Designing a minibinder for a MarR-type protein

The target is an HTH marR-type domain-containing protein from Sphaerotilaceae, possibly a single domain of it. The binder is a 68-residue chain with three helices.

Target sequence: MTEDARRGRAGNSPQRVDAAASRSAPRSLASPGALFGSPEFLFRRAHQLAVAAFSESCRHLDLTPSQYAVLFMLREVGDASQNELGRMVALDRSTTSVVLRSLSERRLVREHADPTDLRKKRLRLSDAGRLLLGEAERLCASSSRQLLDTLGQEKAAQLLDLLVELSNGARPQGPG

Starting binder: GFFFFGAQRDSFRRQFRRRRERGEVRDSDLPAQLAEFFRPFFRNRGLDPDRDRDLFERFVRRQLERLQ

Co-folded model of the target and the binder:
């Protein structure tokens, strides 16, 4: 429950403006629940802001967010099949194929044989891919800080903690 | 979340520190606790940390290196 429901579901009733102090908020100031009404819309808007920040920081590298994510994940695991990569970066199979083809044409990823089945292929970063990822990562770190600047450090950390918890689908539970 | 393993590691650091201060875990528990922290990331993407064990272990080893 990340949203405060202080405003009622039908929150724009005329009686909500009868008090001079608490009901006089300017119309231009939006109550998040009143204007959009859904987490899906808010998450989409936050995603759009993140994508815009990435694109601004990395346009000189000709990298899309999906291309960056695939390169990033290959560094995190060393190598992976196309199916594993698509799952890890949350892309469908056809989009993953398009991204990998683009990265391969730029010589940023390389294929190699699966040691357990030489007919299967796995992907890894090339040297060029590793270097480009490092540059992109440095640029994106600055962009991520700027994206959250208006919240201040404390609220930005709280927001990220909540998003991590939401993404994991579980509360921290300790060893169990 | 293509940018967010830093955020996950920071969240883990804060949670682990609090639990250590309360005597619930020790520093020697850190690698196992980090692995448990990241299991949902794999499962939520249709990967199984136990069936895809080699992939998961390589991923967690990388995150442990980044914590240092």
């Amino acid at each position: 429950m990340t949203e405060d429901a202080r405003r009622g579901r039908a929150g724009n009733s005329p009686q909500r403006v009868d008090a001079a102090a608490s009901r006089s908020a300017p119309r231009s100031l939006a109550s998040p629940g009143a204007l959009f009404g859904s987490p899906e819309f808010l998450f989409r808007r936050a995603h759009q802001l993140a994508v815009a920040a990435f694109s601004e920081s990395c346009r000189h590298l000709d990298l899309t967010p999906s291309q960056y994510a695939v390169l990033f994940m290959l560094r995190e695991v060393g190598d992976a099949s196309q199916n594993e990569l698509g799952r890890m970066v949350a892309l469908d199979r056809s989009t993953t194929s398009v991204v990998l083809r683009s990265l391969s044409e730029r010589r940023l990823v390389r294929e190699h044989a699966d040691p357990t089945d030489l007919r299967k292929k796995r992907l890894r970063l090339s040297d060029a891919g590793r270097l480009l990822l490092g540059e992109a990562e440095r640029l994106c770190a600055s962009s991520s800080r700027q994206l959250l600047d208006t919240l201040g450090q404390e609220k930005a950390a709280q927001l990220l903690d909540l998003l991590v918890e939401l993404s994991n689908g579980a509360r921290p539970q300790g060893p169990g | 979340g293509f940018f967010f393993f830093g955020a996950q590691r920071d969240s883990f650091r804060r949670q682990f520190r609090r639990r250590r201060e309360r005597g619930e875990v020790r520093d020697s528990d850190l690698p196992a606790q980090l692995a448990e922290f990241f299991r949902p990331f794999f499962r939520n993407r249709g990967l199984d940390p136990d069936r895809d064990r080699d992939l998961f272990e390589r991923f967690v080893r990388r995150q442990l290196e980044r914590l240092q």

The site is mostly helical and mixes nonpolar side chains, such as the target's Phe72, Met88 and Val164, with charged ones, such as its Glu76, Glu84 and Arg87. All structures and outcomes here are computed predictions, with nothing measured in a lab. Each variant edits the binder and is compared with the incumbent, the best design so far, which stays unless beaten.

Binder Gly1 and Glu36 have no steady target contact, while Arg66 forms salt bridges with target Glu76 and Glu137, near Arg75. With G1S, E36K and R66E, does predicted binding drop?

Result: Yes, it drops. The pose shifts, Ser1 grazes target His47, and neither Lys36 nor Glu66 finds a partner. Reversing a charge that served two glutamates is the likeliest cost.

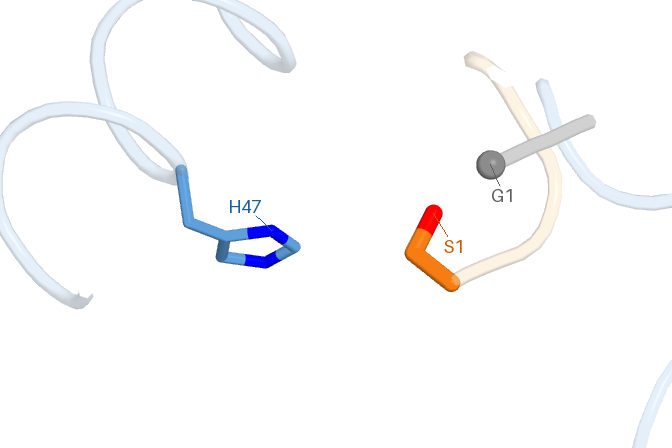
G1S near target His47, old binder overlaid on the new pose, with the old residue gray, the new orange and target residues blue. Dashes in these pictures mark polar contacts in a single prediction; only those that persist from model to model count as bonds in the text.

Binder Phe2 rests on target Pro65, Arg45 lies against target Arg87 and Met88, and Leu64 has no steady contact. How would you characterise the predicted effect of F2L, R45V and L64A?

Result: Strongly unfavourable. Leu2 reaches target Ala69, Met73 and Val89 in a shifted pose, but Val45 only brushes Met88. Neighbouring binder Asn44 and Gly46 lose hydrogen bonds, so a loosened loop may contribute.

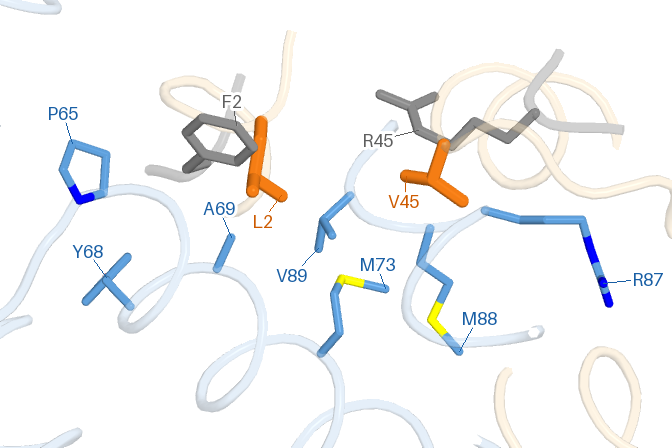
F2L and R45V with target Pro65, Ala69, Met73, Arg87, Met88 and Val89.

Binder Gly1 is free of the target, Phe2 rests on target Pro65, and Asp52 sits near the like-charged target Glu84. Which direction does predicted binding move with G1S, F2L and D52K?

Result: Upward, and this becomes the incumbent. Ser1 grazes target Tyr68, while Leu2 and Lys52 hold no steady contact. Target Glu84 gains a salt bridge from binder Arg51 and packing from Leu47. Relieved repulsion may help, though no edit is isolated.

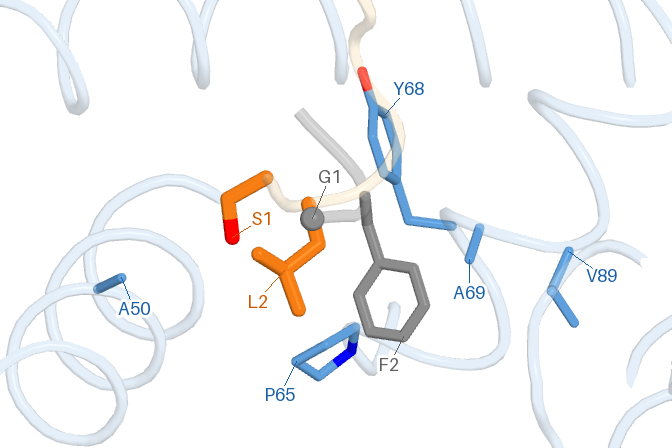
F2L and G1S with target Ala50, Pro65, Tyr68, Ala69 and Val89.

Binder Pro40 sits against target Asn168, Gly46 grazes target Arg87, and Arg66 pairs with target Glu137. What's the predicted binding outcome of P40H, G46D and R66H?

Result: A large reduction, with no reliable pose from which to read contacts. Proline and glycine both shape the backbone, and histidine is a short, mostly neutral substitute for arginine, so any edit could be responsible.

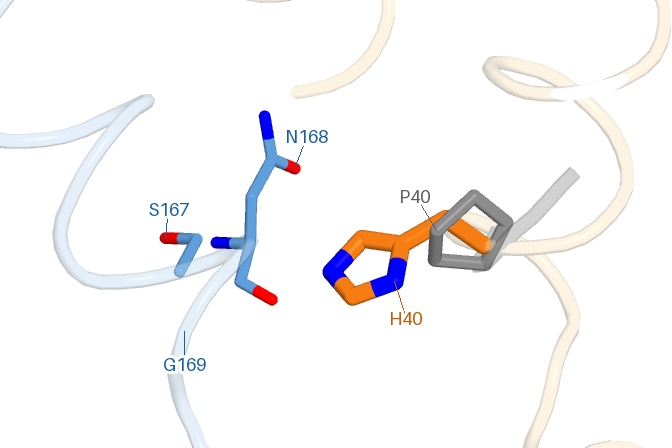
P40H with target Ser167, Asn168 and Gly169.

Binder Arg14 pairs with target Asp161, Arg58 with target Asp79 while hydrogen-bonding to nearby backbone, and Gln63 hydrogen-bonds to target Glu76. Can R14V, R58N and Q63R be regarded as beneficial for predicted binding?

Result: No, they are highly detrimental, and the binder cannot be placed with confidence. Changing three polar anchors at once probably removes too much.

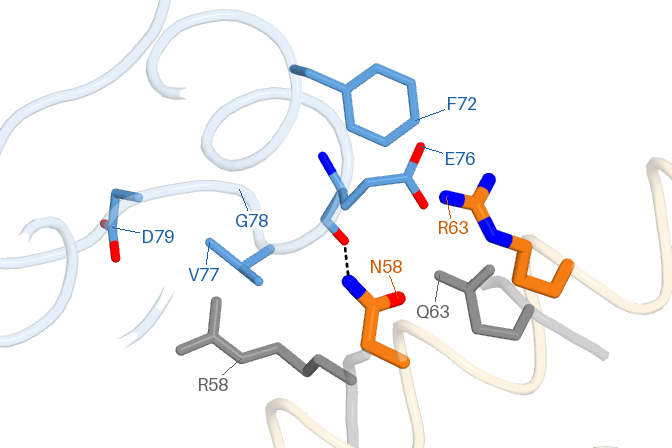
R58N and Q63R with target Phe72, Glu76, Val77 and Asp79.

Binder Arg43 grazes target Arg171, Arg45 brushes target Arg87, Met88 and Ala90, and Arg58 holds target Val77 and Asp79. With R43M, R45W and R58N, does predicted binding drop?

Result: Yes, steeply. Trp45 settles on target Met73 and Met88, but binder Phe41 and Phe42 lose those same partners, suggesting that the large ring displaces them. Met43 and Asn58 engage nothing steadily, and asparagine lacks the reach and charge that suited target Asp79.

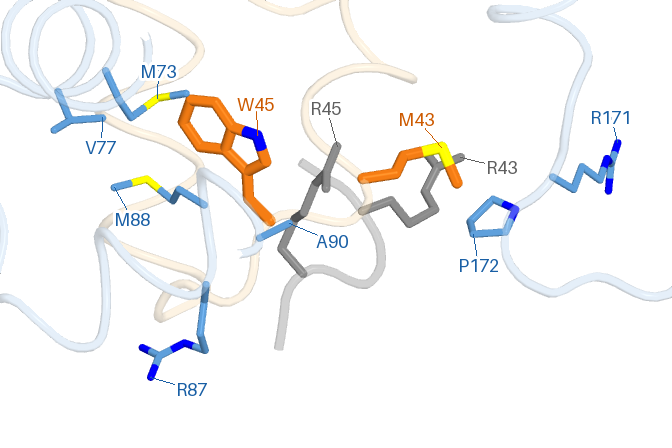
R45W and R43M with target Met73, Arg87, Met88 and Arg171.

Binder Phe4 lies on target Cys140, Pro40 on target Asn168, and Arg66 pairs with target Glu137. How would you characterise the predicted effect of F4G, P40G and R66N?

Result: Strongly unfavourable, with no dependable pose. The glycines remove packing surface and add flexibility, and asparagine cannot form a salt bridge. All could contribute.

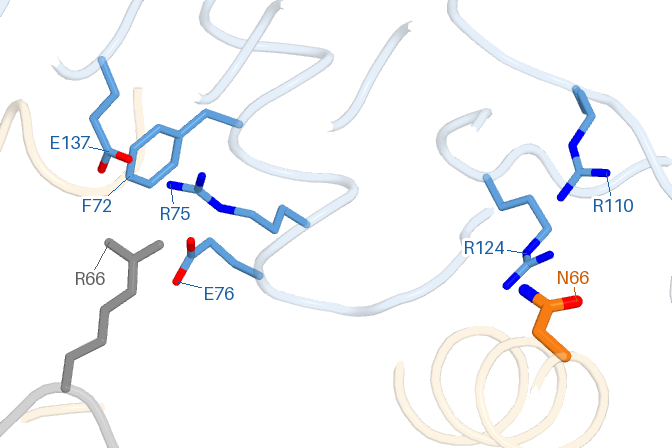
R66N overlaid on the earlier pose, with target Arg75, Glu76 and Glu137.

Binder Arg51 pairs with target Glu84, Leu55 nestles among target Val77, Glu84 and Met88, and Phe59 lies against target Glu76. Which direction does predicted binding move with R51F, L55D and F59N?

Result: Sharply downward, and the pose becomes uncertain. A salt bridge and two nonpolar side chains go together. Aspartate probably fits poorly in a greasy spot bordered by a glutamate.

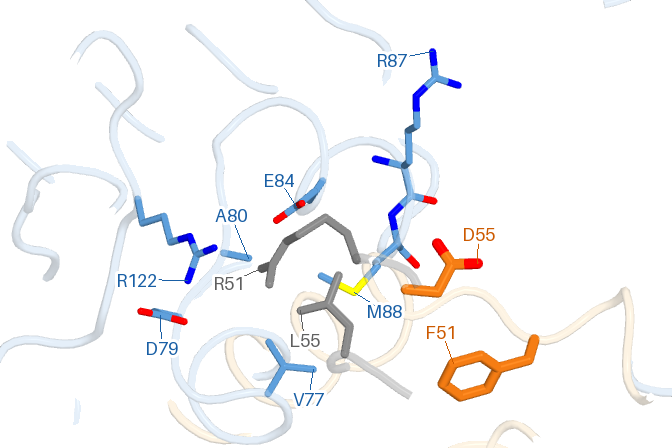
R51F and L55D overlaid on the earlier pose, with target Val77, Glu84, Met88 and Arg122.

Binder Glu36 has no steady contact, Phe42 rests on target Met88, and Arg45 brushes target Arg87, Met88 and Ala90. What's the predicted binding outcome of E36K, F42W and R45V?

Result: An improvement, and all three edits are carried forward. Trp42 keeps target Met88, Val45 packs against Arg87 and Met88, and Lys36 stays free. The pose shifts, bringing binder Leu2 onto target Ala69 and Phe3 onto Ala50 and Ala53. Better nonpolar fit is plausible, but R45V and E36K each appeared in a losing variant, so context seems to matter.

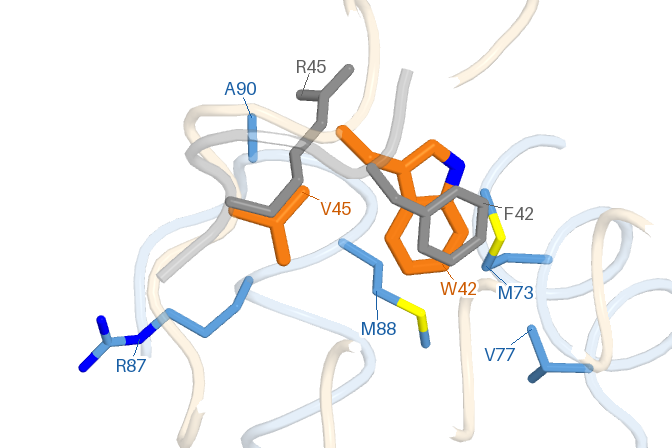
R45V and F42W with target Met73, Val77, Arg87 and Met88.

Binder Asp10 and Phe12 have no steady contact, while Arg66 bridges target Glu76 and Glu137. Can D10E, F12L and R66E be regarded as beneficial for predicted binding?

Result: No, they are highly detrimental. Leu12 reaches target Val164, but Glu10 and Glu66 have no partner, and binder Leu2 and Phe3 lose packing as the pose moves. This again suggests that position 66 needs its positive charge.

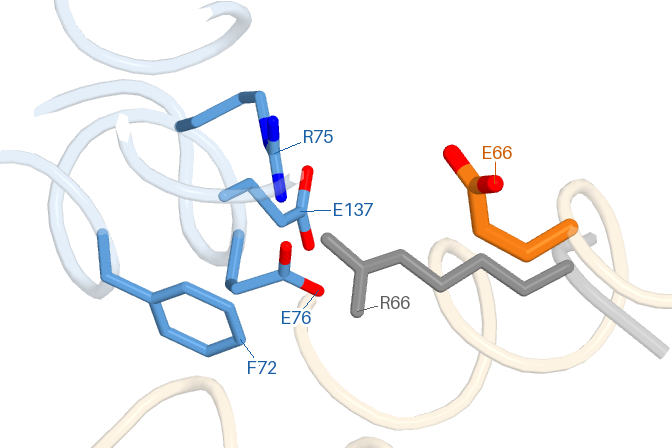
R66E with target Phe72, Arg75, Glu76 and Glu137.

Binder Asp10 makes no steady contact, and Ser11 hydrogen-bonds to target Asp161. With D10E and S11A, does predicted binding drop?

Result: Yes, it drops. Glu10 remains free, and Ala11 trades the hydrogen bond for packing on target Val164. The pose shifts and binder Leu2 and Phe3 lose contacts, so the hydroxyl may have helped align the first helix.

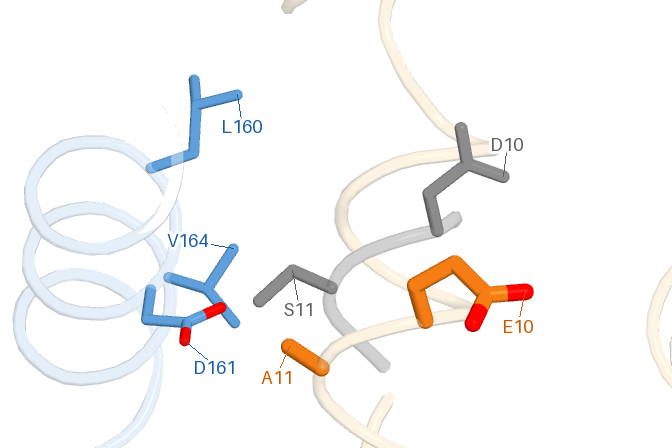
S11A and D10E with target Leu160, Asp161 and Val164.

Binder Phe4 sits among target Ala50, Ser144, Leu147 and Leu148, and Leu55 among target Val77, Glu84 and Met88. How would you characterise the predicted effect of F4K and L55V?

Result: Strongly unfavourable, leaving no trustworthy pose. Lysine brings charge to a largely nonpolar pocket, the more obvious suspect, though valine may also be too short for its site.

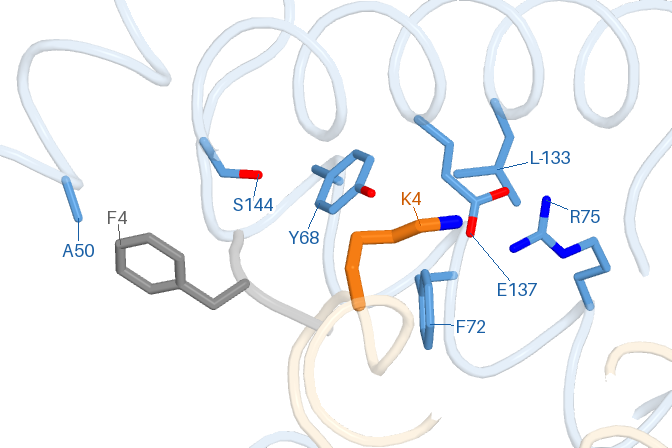
F4K overlaid on the earlier pose, with target Ala50, Tyr68, Phe72 and Ser144.

Binder Ser11 hydrogen-bonds to target Asp161, while Phe12 and Leu64 have no steady contact. Which direction does predicted binding move with S11A, F12L and L64A?

Result: Downward. None of the new side chains holds the target, and binder Leu2 and Phe3 again lose packing in a shifted pose. Both variants containing S11A decline, which hints at a role for the serine without isolating it.

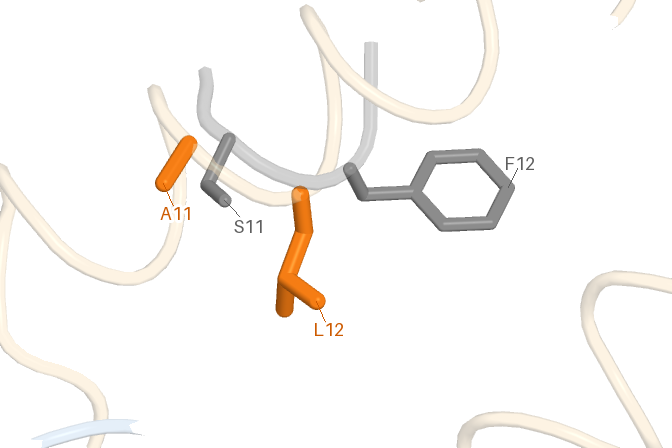
S11A and F12L, old binder overlaid on the new pose, with no target residue close enough to draw.

Binder Leu2 lies on target Tyr68, Ala69 and Phe72, Phe4 occupies the pocket by target Leu147 and Leu148, and Trp42 rests on target Met88. What's the predicted binding outcome of L2A, F4Y and W42F?

Result: A large reduction. Phe42 keeps target Met88, but the pose moves, Ala2 only grazes Phe72 and Tyr4 only grazes Ala141. Binder Phe3 also loses packing. Alanine is probably too small, and tyrosine's hydroxyl may be unwelcome in the pocket.

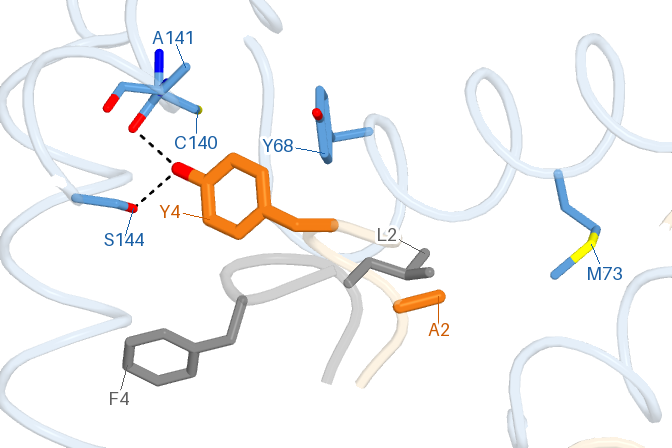
F4Y and L2A, old binder overlaid on the new pose, with target Tyr68, Cys140, Ala141 and Ser144.

Binder Phe4 occupies that same pocket, Ala7 touches target Leu160, and Arg14 pairs with target Asp161. Can F4I, A7E and R14E be regarded as beneficial for predicted binding?

Result: No, they are detrimental. In a shifted pose, Ile4 leaves the pocket for target Leu160, Glu7 grazes target Arg145 and Glu14 has no partner. Being nonpolar may not suffice at position 4, and added acids near target Asp161 could also hurt.

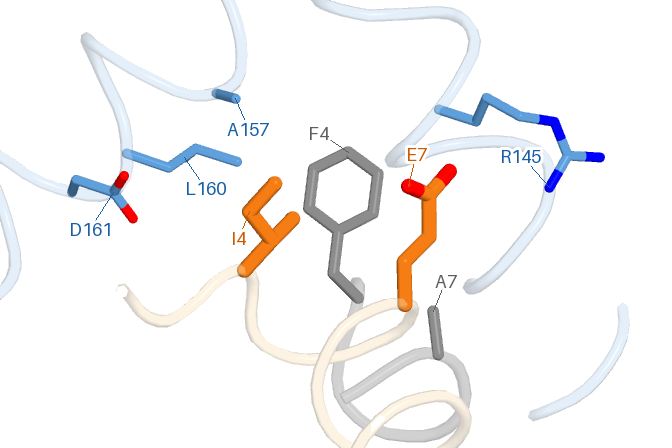
F4I and A7E, old binder overlaid on the new pose, with target Arg145, Leu160 and Asp161.

Binder Arg43 has no steady contact, and Arg51 pairs with target Glu84, near Arg122. With R43K and R51M, does predicted binding drop?

Result: Yes, steeply. Lys43 grazes target Ala170, and Met51 touches Glu84 but cannot form a salt bridge. The pose shifts and binder Phe3 loses packing. Since R43K is conservative, the lost charge at 51 is the likelier cause.

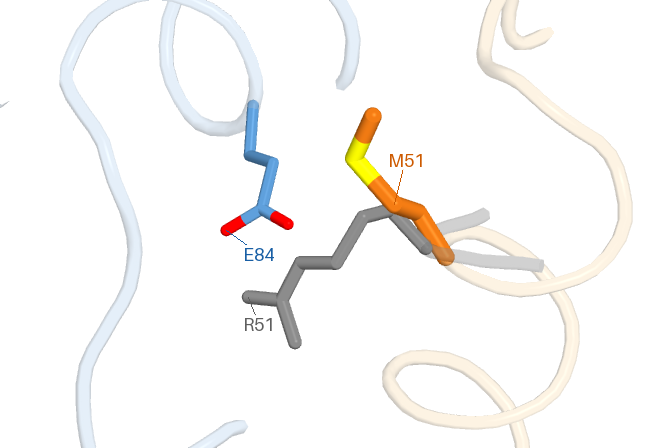
R51M with target Glu84.

Neither binder Gln8 nor Leu64 steadily touches the target. How would you characterise the predicted effect of Q8M and L64A?

Result: Favourable, and this becomes the incumbent. Met8 brushes target Leu160 and Val164, while Ala64 stays free. Binder Ala7 loses its packing on Leu160, and Arg14 its salt bridge to Asp161. Methionine may suit the nonpolar patch, but the contacts do not really explain the gain.

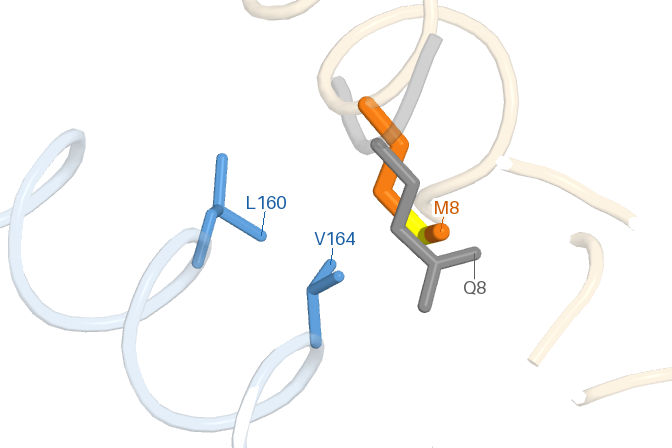
Q8M with target Leu160 and Val164.

Binder Phe5 rests on target Phe72, Met8 brushes target Leu160 and Val164, and Arg51 pairs with target Glu84. Which direction does predicted binding move with F5I, M8L and R51Q?

Result: Downward. Ile5 keeps target Phe72, Leu8 grazes only Val164, and Gln51 hydrogen-bonds to Glu84. Binder Leu2 and Phe3 lose some packing. A neutral hydrogen bond may be a weak replacement for the salt bridge, though the edits are not separated.

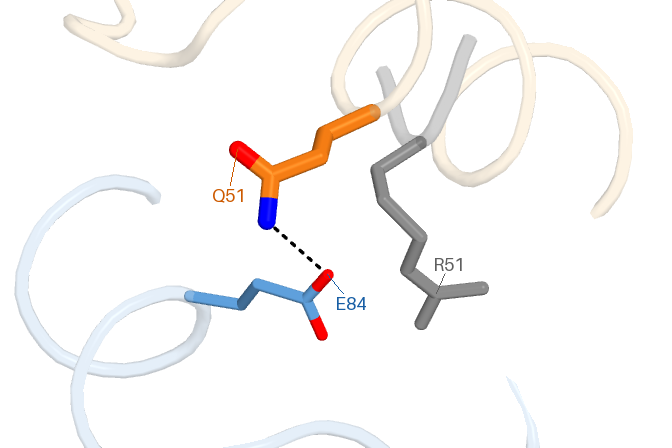
R51Q with target Glu84.

The best design overall carries G1S, F2L, Q8M, E36K, F42W, R45V, D52K and L64A. Its modelled interface is confident, and its predicted binding is far better than at the start.

Final binder: SLFFFGAMRDSFRRQFRRRRERGEVRDSDLPAQLAKFFRPFWRNVGLDPDRKRDLFERFVRRQAERLQ

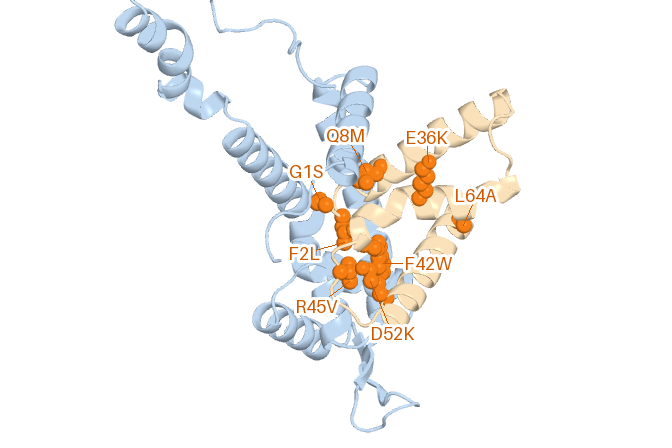
The whole final complex, with the target pale blue, the binder pale orange and side chains that differ from the start as orange spheres.

For this target, the predictions favor a nonpolar binder N-terminus: Leu2 on target Tyr68, Ala69 and Phe72, Phe3 among Ala50, Ala53, Phe54 and Cys140, Phe4 against Leu147 and Leu148, and Phe5 on Phe72. They also favor covering target Met88 with binder Trp42, a compact Val45 and Leu55, while binder Pro40 rests on target Asn168.

Along the third helix, they favor long positive side chains facing the target's acids: binder Arg51 to Glu84, Arg58 to Asp79, Arg62 to Glu76 and Arg66 to Glu137. Because edits came in groups, each position's role remains an inference. The predictions argue against replacing binder Phe4, shortening or charging Leu55, removing the charge at 51, 58 or 66, and probably keeping an acid at 52 beside target Glu84.